# Fitting a nanobody to ribonuclease P protein component 4

A tyrosine sits in a loop near the tail of archaeal ribonuclease P protein component 4, offering both a flat ring to pack against and a hydroxyl for hydrogen bonding. That protein is our target, and the binder is a nanobody of 113 residues.

The target sequence: MPKLARKQQKNLIQNIAVQRMQRLFELAKAEFPENPERSRRYVQLIRNISMRNRISIPRDIKSRICKHCYAFLVPGSNARYRLKNGYLVISCEQCGKEMRYPYKKLK

The starting nanobody: QVQLQESGGGLVQPGGSLRLSCAASGTSLKSRDLGWYRQAPGKERELVASISRSGLKVYAESVEGRFTISRDNVKNTLYLQMNSLKPEDTAMYYCRDLNDRSWGQGTQVTVSS

Co-folded model of the target and the binder:
């Protein structure tokens, strides 16, 4: 059996890591209403996968994590999301800090 | 290529409501980041409502609490429910995939007493 090319193996590892982060994101969403500390735990696991594999957290997930305090963010509950001047602006009510993401870069 | 058709605009008095529709053909709106833009005469287009592929809805402050974006995957249609309309909401409204560069013809909304 021929070995996979190094580029193909890297792509497979990255895809698996993204799939695992997505599953953890779904768990964080499900746990937040009753167990926000478990949601924070799932966010930590997502960050660990990202750091270990040197892979960016997908933008859909990244916008649901406070980059300052790492709370799982739920619009209307512990965070306020708004569109302003070409940005997605997120205010985290857990730590009081803002994040801004250009929405044209939400690809 | 995604082709999007806006409809539902019209003339309405202040305080009135309209529901804009955006029908897609040739592709599914499922799993797309979508939005409604508007452009008033002499102004730049602005994104006023968005819905991410995971269902996250975000609004400009000027419309928050009055406008609601939604997606019907069965009808393959994006909607914008606009309530408590104000004269400053008068504009041409466009729907779009947020990653697309092309624009449709839009649908005119005019709020006038």
């Amino acid at each position: 059996m021929p070995k996979l090319a190094r580029k193909q193996q890297k792509n497979l590892i990255q895809n698996i890591a993204v799939q695992r982060m997505q599953r953890l994101f779904e768990l964080a969403k499900a746990e937040f209403p009753e167990n926000p500390e478990r949601s924070r735990r799932y966010v930590q696991l997502i960050r660990n996968i990202s750091m270990r594999n040197r892979i960016s957290i997908p933008r859909d997930i990244k916008s649901r994590i406070c980059k300052h305090c790492y709370a799982f963010l739920v619009p209307g509950s512990n965070a306020r999301y708004r569109l302003k001047n070409g940005y997605l602006v997120i205010s985290c009510e857990q730590c009081g800090k803002e994040m801004r993401y250009p929405y044209k870069k939400l690809k | 290529q995604v082709q999007l058709q806006e409809s539902g605009g019209g003339l309405v008095q202040p305080g009135g409501s309209l529901r804009l529709s955006c029908a897609a053909s040739g592709t599914s709106l499922k799993s797309r980041d979508l939005g409604w833009y508007r452009q008033a005469p002499g102004k730049e287009r602005e994104l006023v409502a968005s819905i991410s592929r995971s269902g996250l809805k975000v609004y400009a402050e000027s419309v928050e609490g009055r406008f609601t974006i939604s997606r019907d995957n069965v009808k393959n249609t994006l909607y914008l429910q606009m309530n408590s309309l104000k004269p400053e909401d008068t504009a041409m409204y466009y729907c779009r995939d947020l990653n697309d560069r092309s624009w449709g013809q839009g649908t005119q909304v005019t709020v006038s007493s």

Structures and changes in binding all come from a model's prediction of each interface, and nothing here is measured. Numbering runs sequentially along each chain rather than following an antibody scheme.

The tyrosine is target Y103. At the start, the binder's framework residue L47 rests against it and target L83. The binder's CDR2 loop lies along target Y81, R82 and L83, where binder Y59 makes a backbone hydrogen bond to L83. Each mutant adds swaps to the working design, the best nanobody so far, and is compared with it.

## S54Y, V58A and R101D

What happens when CDR2 gains a ring and trims a branch while CDR3 reverses a charge? S54 grazes target D60, V58 lies against target Y81, R82, L83 and L88, and R101 has no lasting partner.

The calculation favors this mutant, which becomes the working design. Y54 packs against target D60, A58 keeps target Y81 and L83, and D101 remains free. The smaller alanine may let the chains settle closer, though no swap can be credited alone.

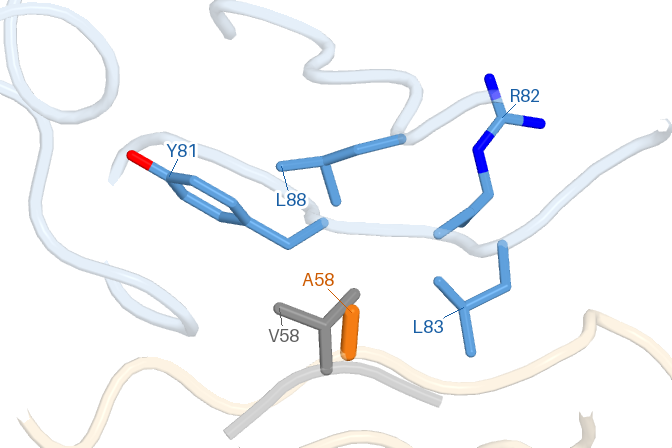
V58A beside target Y81, R82, L83 and L88, with the old side chain gray, the new one orange and target residues blue. Dashes in these pictures mark polar contacts in a single prediction; a bond that most other predictions lack is treated as absent in the text.

## R96Y

Can tyrosine replace an arginine in CDR3? R96 only brushes target K107.

The swap is strongly disfavored and is dropped. Y96 just reaches target K104, and such faint contacts do not explain so large a change.

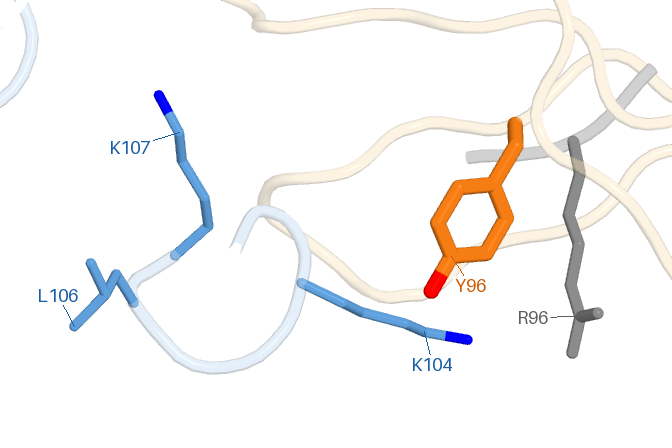
R96Y near target K104, L106 and K107.

## L98F

Does CDR3 position 98 suit an aromatic ring? L98 makes glancing contact with target K104.

The calculation disfavors the swap, so leucine stays. F98 does pack against target Y103, but gaining a contact need not improve the interface as a whole.

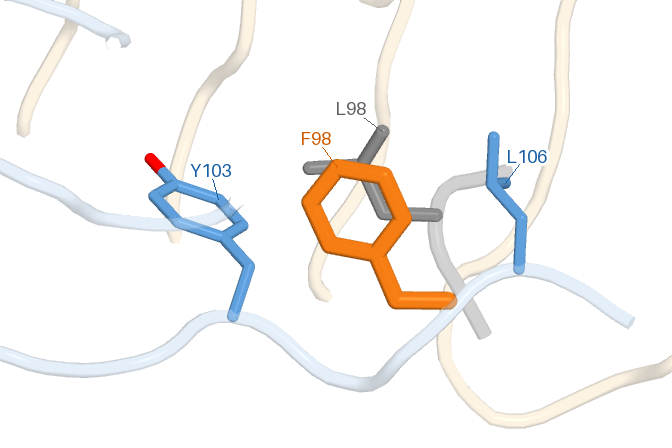
L98F near target Y103 and L106.

## R96Y and D100G

How does tyrosine at 96 fare with a flexible glycine nearby? R96 skims target K107, while D100 has no regular partner.

This pair is heavily disfavored and is set aside. The model cannot place the binder with confidence, leaving no contacts to interpret. The earlier result for R96Y makes that swap a suspect.

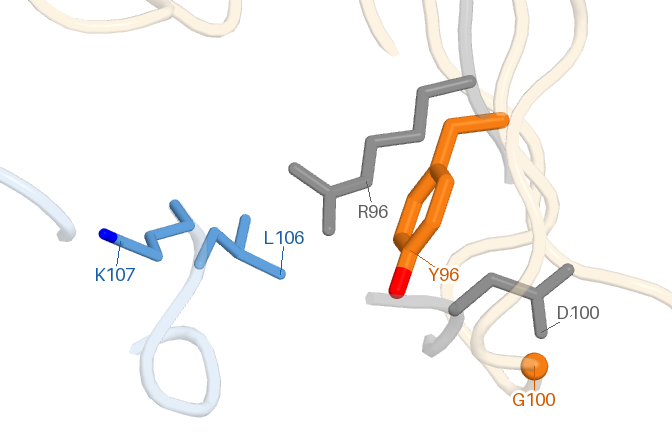
R96Y and D100G, with target L106 and K107.

## D33L and S52D

What if CDR1 loses an aspartate and CDR2 gains one? In the working design, neither D33 nor S52 holds a steady contact.

The mutant is strongly favored by the calculation, and both swaps carry forward. L33 packs against target Y103, and D52 against target D60. Around them, binder R53 meets target D60, Y54 reaches target F25, and L56 meets target R64. Leucine plausibly suits the tyrosine ring better than a charged group does, though the two swaps cannot be separated.

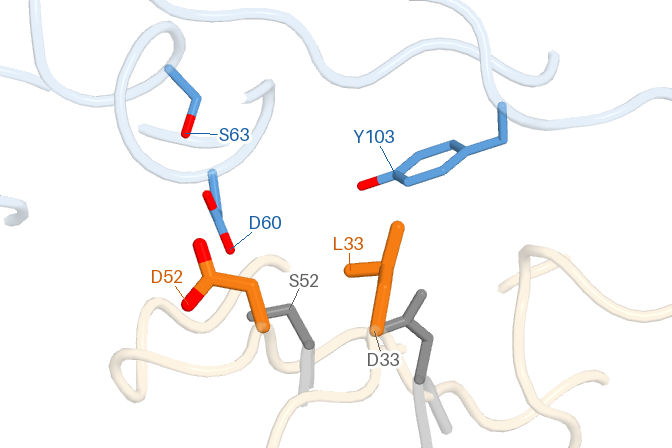
D33L and S52D near target D60, S63 and Y103.

## L98F in the new background

How does phenylalanine fare with L33 and D52 present? L98 now rests on target Y103.

This time the calculation favors it, and F98 joins the working design. It keeps the Y103 contact and gains a backbone hydrogen bond to target K104. Binder S50 also packs against target Y103, and binder R45 against target L106, although D52 now sits close to the like charge of target D60. The earlier swaps may have positioned the target's tail to suit the ring.

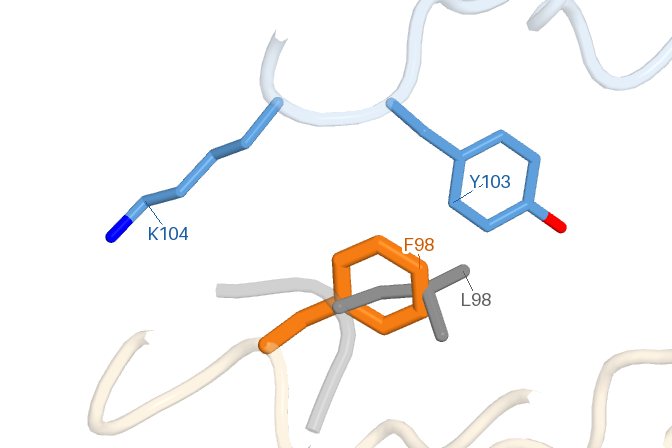
L98F beside target Y103 and K104.

## Y54I and D101W

Can a ring be given up in CDR2 and added in CDR3? Y54 spans target F25, E26, D60 and I61, while D101 grazes target K104.

The calculation strongly disfavors the trade, and it is discarded. I54 retains only target F25 and D60. W101 packs against target K104, but R96 and F98 lose their hydrogen bonds to that residue. Reduced coverage of the helices and a disturbed tail could both contribute.

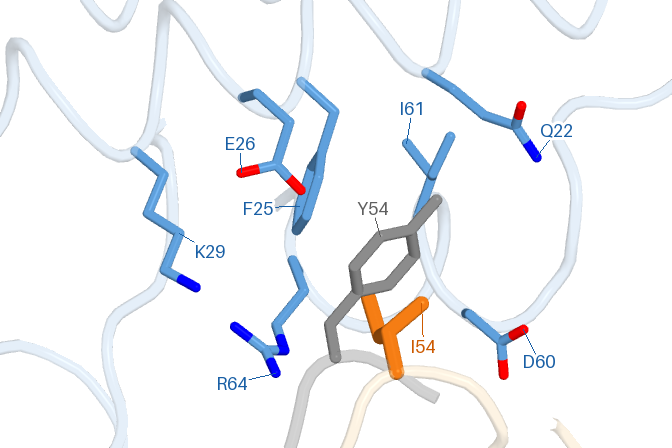
Y54I among target F25, E26, D60, I61 and neighboring residues.

## Y54L, L56Y and D101S

What if leucine and tyrosine change places in CDR2 while position 101 loses its charge? Y54 bridges the target's helices, L56 lies against target R64, P75 and Y81, and D101 brushes target K104.

The result is heavily disfavored, leaving the working design unchanged. Y56 keeps the leucine's partners and hydrogen bonds to the backbone of target L73, while S101 has no steady contact. Like isoleucine, L54 misses target E26 and I61, suggesting that tyrosine's reach matters. Binder Y37 and R45 also leave target L106.

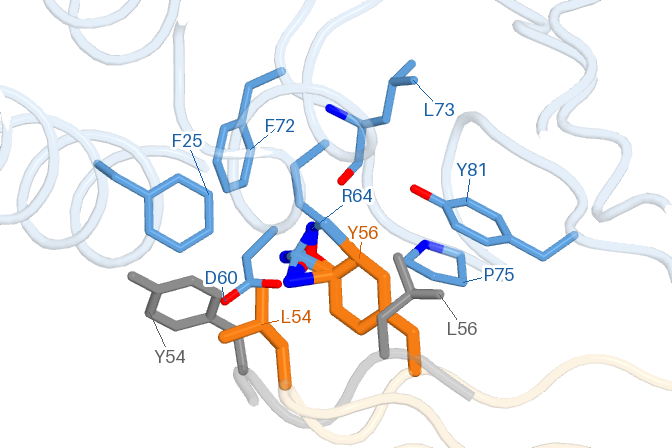
Y54L and L56Y near target F25, D60, R64, L73, P75 and Y81.

## R96Q

Can a neutral polar side chain do arginine's job? R96 now packs against target K104 and hydrogen bonds to the backbone of target K104 and K105.

Glutamine is disfavored, so arginine stays. Q96 has only a faint contact with target K104. Arginine's length and multiple hydrogen bond donors probably suit this backbone, even among positively charged lysines.

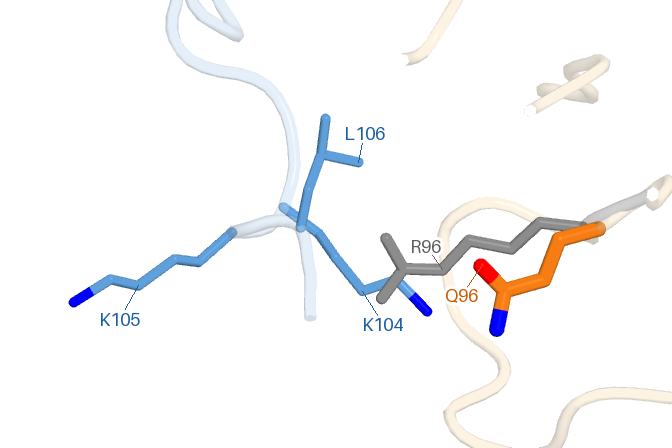
R96Q beside target K104, K105 and L106.

## G55V, L56Y and Y59H

How does CDR2 take a broader rewrite? G55 has no stable contact, L56 touches target R64, P75 and Y81, and Y59 pairs its backbone with target L83.

Strongly disfavored by the calculation, this mutant goes no further. The changed positions keep the same partners, yet binder Y37 leaves target L106 and F98 loses its bond to target K104. Valine may restrict a turn that glycine allows, or Y56 may shift the binder.

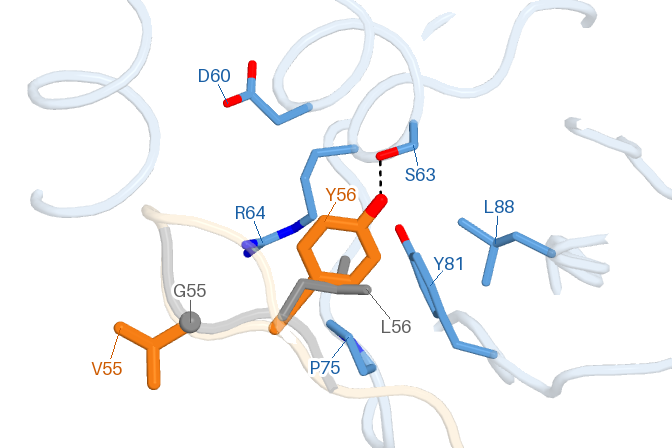
L56Y and G55V near target D60, R64, P75 and Y81.

## L56W

Is there room for tryptophan at 56? The leucine nestles against target R64, P75 and Y81.

The calculation disfavors this swap by a wide margin, and L56 remains. W56 keeps target R64 and P75 and adds F25, K29 and F72, but loses Y81. Binder D52 moves from target D60 to a salt bridge with target R64. The large ring seems to reposition CDR2, at a cost the extra contacts do not repay.

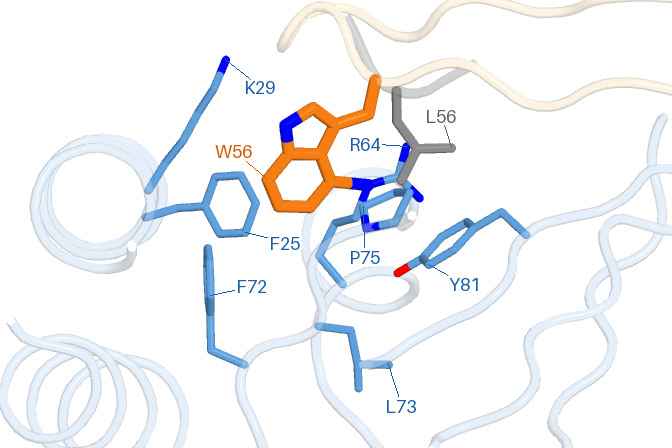
L56W among target F25, K29, R64, F72, P75 and Y81.

## L33T, S50T and L56F

What about two threonines and a phenylalanine? L33 and S50 both pack against target Y103, with S50 also hydrogen bonding to it, and L56 touches target R64, P75 and Y81.

The combination is disfavored and is not kept. T50 preserves the hydrogen bond, but T33 only skims target Y103 and D60. F56 turns toward target F25 and K29, losing P75 and Y81. Thinner cover over the tyrosine and drift away from the strand are both plausible costs.

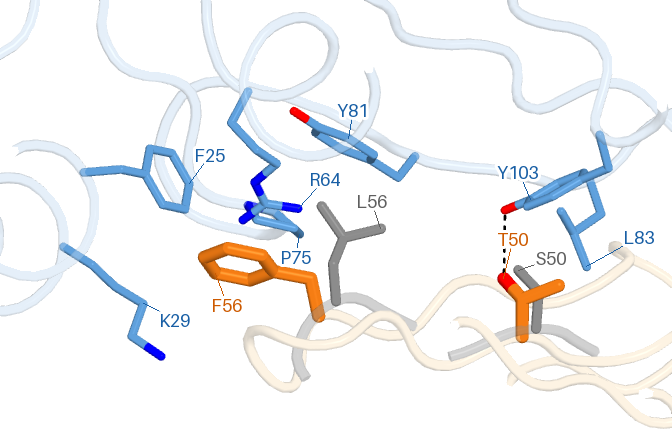
L56F and S50T near target F25, K29, R64, Y81, L83 and Y103.

## S50M and F98W

Can larger side chains surround target Y103? S50 hydrogen bonds to it, and both S50 and F98 pack against it.

The calculation disfavors the pair, so neither is adopted. M50 lies against target L83 and W98 against target L106, and even binder L33 loses target Y103. The added bulk appears to break up the cluster, and methionine has no hydroxyl to replace serine's.

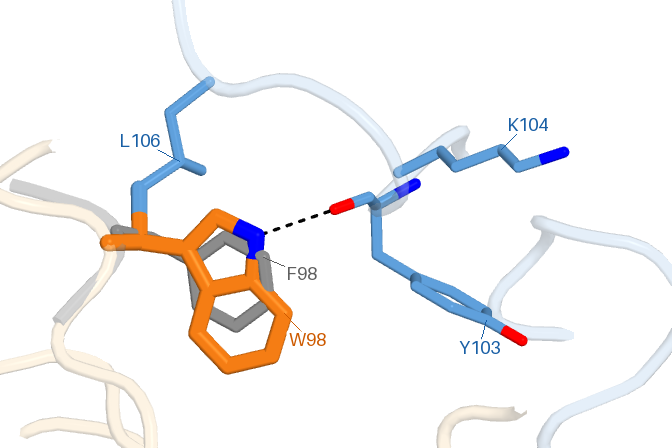
F98W near target Y103, K104 and L106.

## L56Y, A58S and F98W

What do two larger rings and a serine bring? L56 touches target R64, P75 and Y81, A58 sits on target Y81, R82 and L83, and F98 holds target Y103 and K104.

This mutant is strongly disfavored and is abandoned. No reliable docked arrangement emerges, so the cause is unclear, although L56Y and F98W each appear in earlier disfavored mutants.

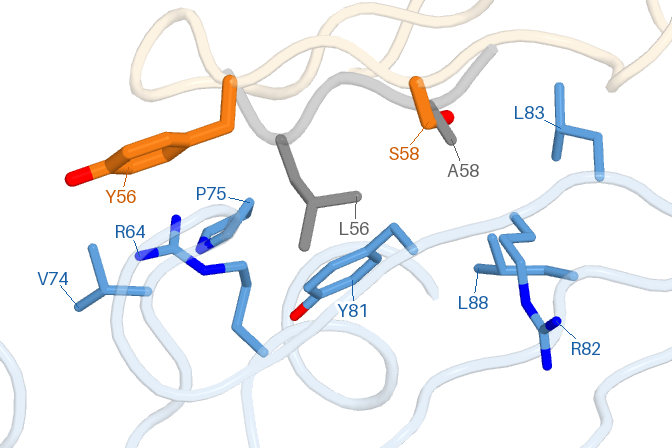
L56Y and A58S, with target R64, P75, Y81, R82 and L83.

## A58I

Does a larger hydrophobic residue suit the target's strand? A58 lies against target Y81, R82 and L83.

Isoleucine is heavily disfavored, and alanine stays. I58 adds target L88, and binder E61 forms a salt bridge with target R82. Elsewhere, binder L33 leaves target Y103, R45 leaves target L106, and D52 stops packing against target D60. The branched side chain may act as a wedge between the proteins.

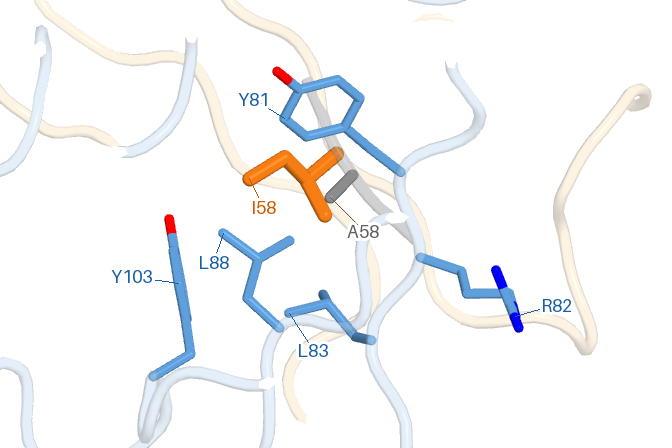
A58I beside target Y81, R82, L83, L88 and Y103.

## D52N and R96L

What follows from neutralizing two charges? D52 sits against the similarly charged target D60, and R96 bonds to the backbone of target K104 and K105.

The calculation strongly disfavors the mutant, and both charges remain. N52 still touches target D60, and binder D101 gains a salt bridge with target K104. L96 packs against target L106, but its side chain cannot hydrogen bond. That loss is a likely cause, and it could mask any benefit from N52.

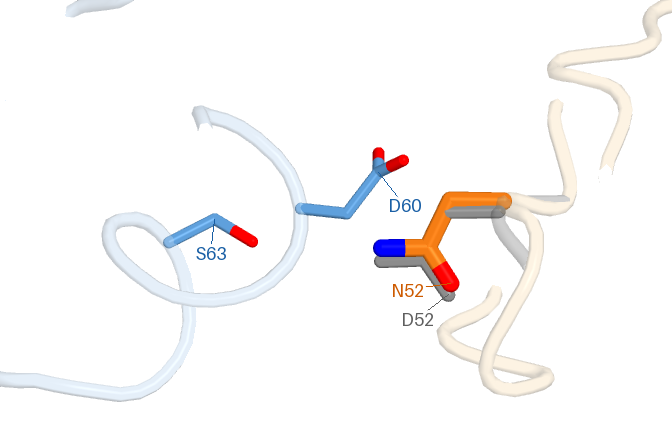
D52N near target D60 and S63.

## Y59N and F98Y

What if one tyrosine goes and another arrives? Y59 has a backbone bond to target L83, while F98 packs against target Y103 and has a backbone bond to target K104.

These swaps are disfavored and left behind. N59 keeps its bond, which needs no particular side chain. Y98 stays on target Y103 but loses the K104 bond, perhaps because its hydroxyl shifts the fit. Binder Y54 also loses target E26.

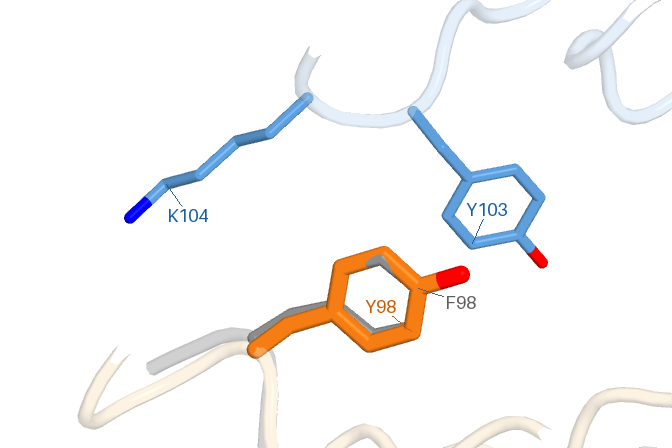
F98Y beside target Y103 and K104.

## D52N and A58K

Can CDR2 take a more positive charge? D52 touches target D60, and A58 sits on target Y81, R82 and L83.

The pair is disfavored by a large margin and is dropped. The model finds no dependable placement for the binder. A long, charged lysine beside target R82 is a plausible problem, but its effect is not isolated.

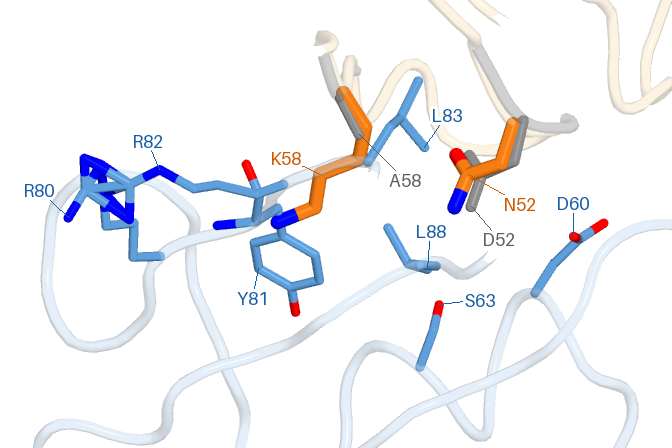
A58K and D52N laid onto the earlier design's pose, near target D60, R80, Y81, R82 and L83.

## G55D and F98Y

How does tyrosine at 98 fare alongside an extra aspartate? G55 has no steady partner, and F98 engages target Y103 and K104.

The calculation disfavors this mutant, so the working design stands. D55 finds no partner either. Y98 again keeps target Y103 without the bond to K104, a repeated loss that casts suspicion on the added hydroxyl.

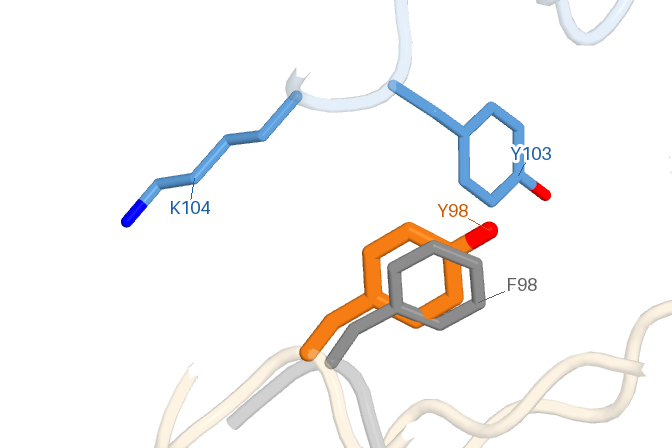
F98Y next to target Y103 and K104.

## What this target wants

The best design carries D33L, S52D, S54Y, V58A, L98F and R101D. The calculation strongly favors it over the start and predicts its interface with confidence.

The final sequence: QVQLQESGGGLVQPGGSLRLSCAASGTSLKSRLLGWYRQAPGKERELVASIDRYGLKAYAESVEGRFTISRDNVKNTLYLQMNSLKPEDTAMYYCRDFNDDSWGQGTQVTVSS

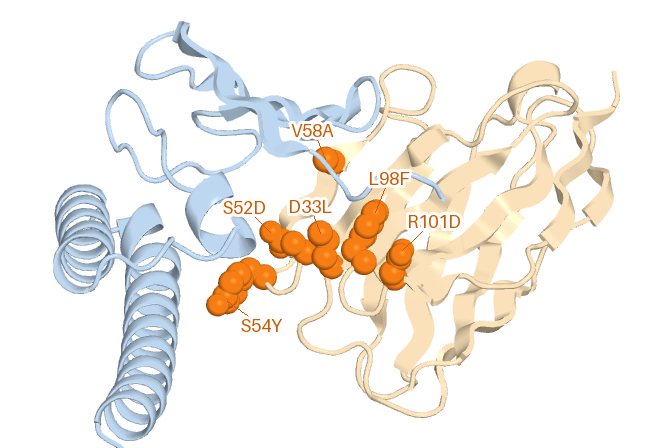
The final complex, with the target pale blue, the binder pale orange and side chains that differ from the start as orange spheres.

Around target Y103, the predictions favor a hydrophobic cluster of binder L33, L47 and F98, with a small hydrogen bonding residue at 50. Phenylalanine at 98 is favored only after D33L and S52D are in place. Along the tail, they favor arginine at 96 to reach the backbone of target K104 and K105, while framework residues Y37, R45 and W103 pack against target L106.

In CDR2, the predictions favor tyrosine at 54 across the target's helices, leucine at 56 against target R64, P75 and Y81, and a small alanine at 58, beside the backbone bond from binder Y59 to target L83. D52 is retained despite facing target D60, but it is never tested alone, and neither is D101.

They argue against replacing R96, putting rings at 56 or adding bulk at 58. With less certainty, since these swaps come in combinations, they also argue against losing Y54 or G55 and enlarging F98. On this target, keeping the helices, strand and tail engaged together appears to matter more than adding contacts at any one spot.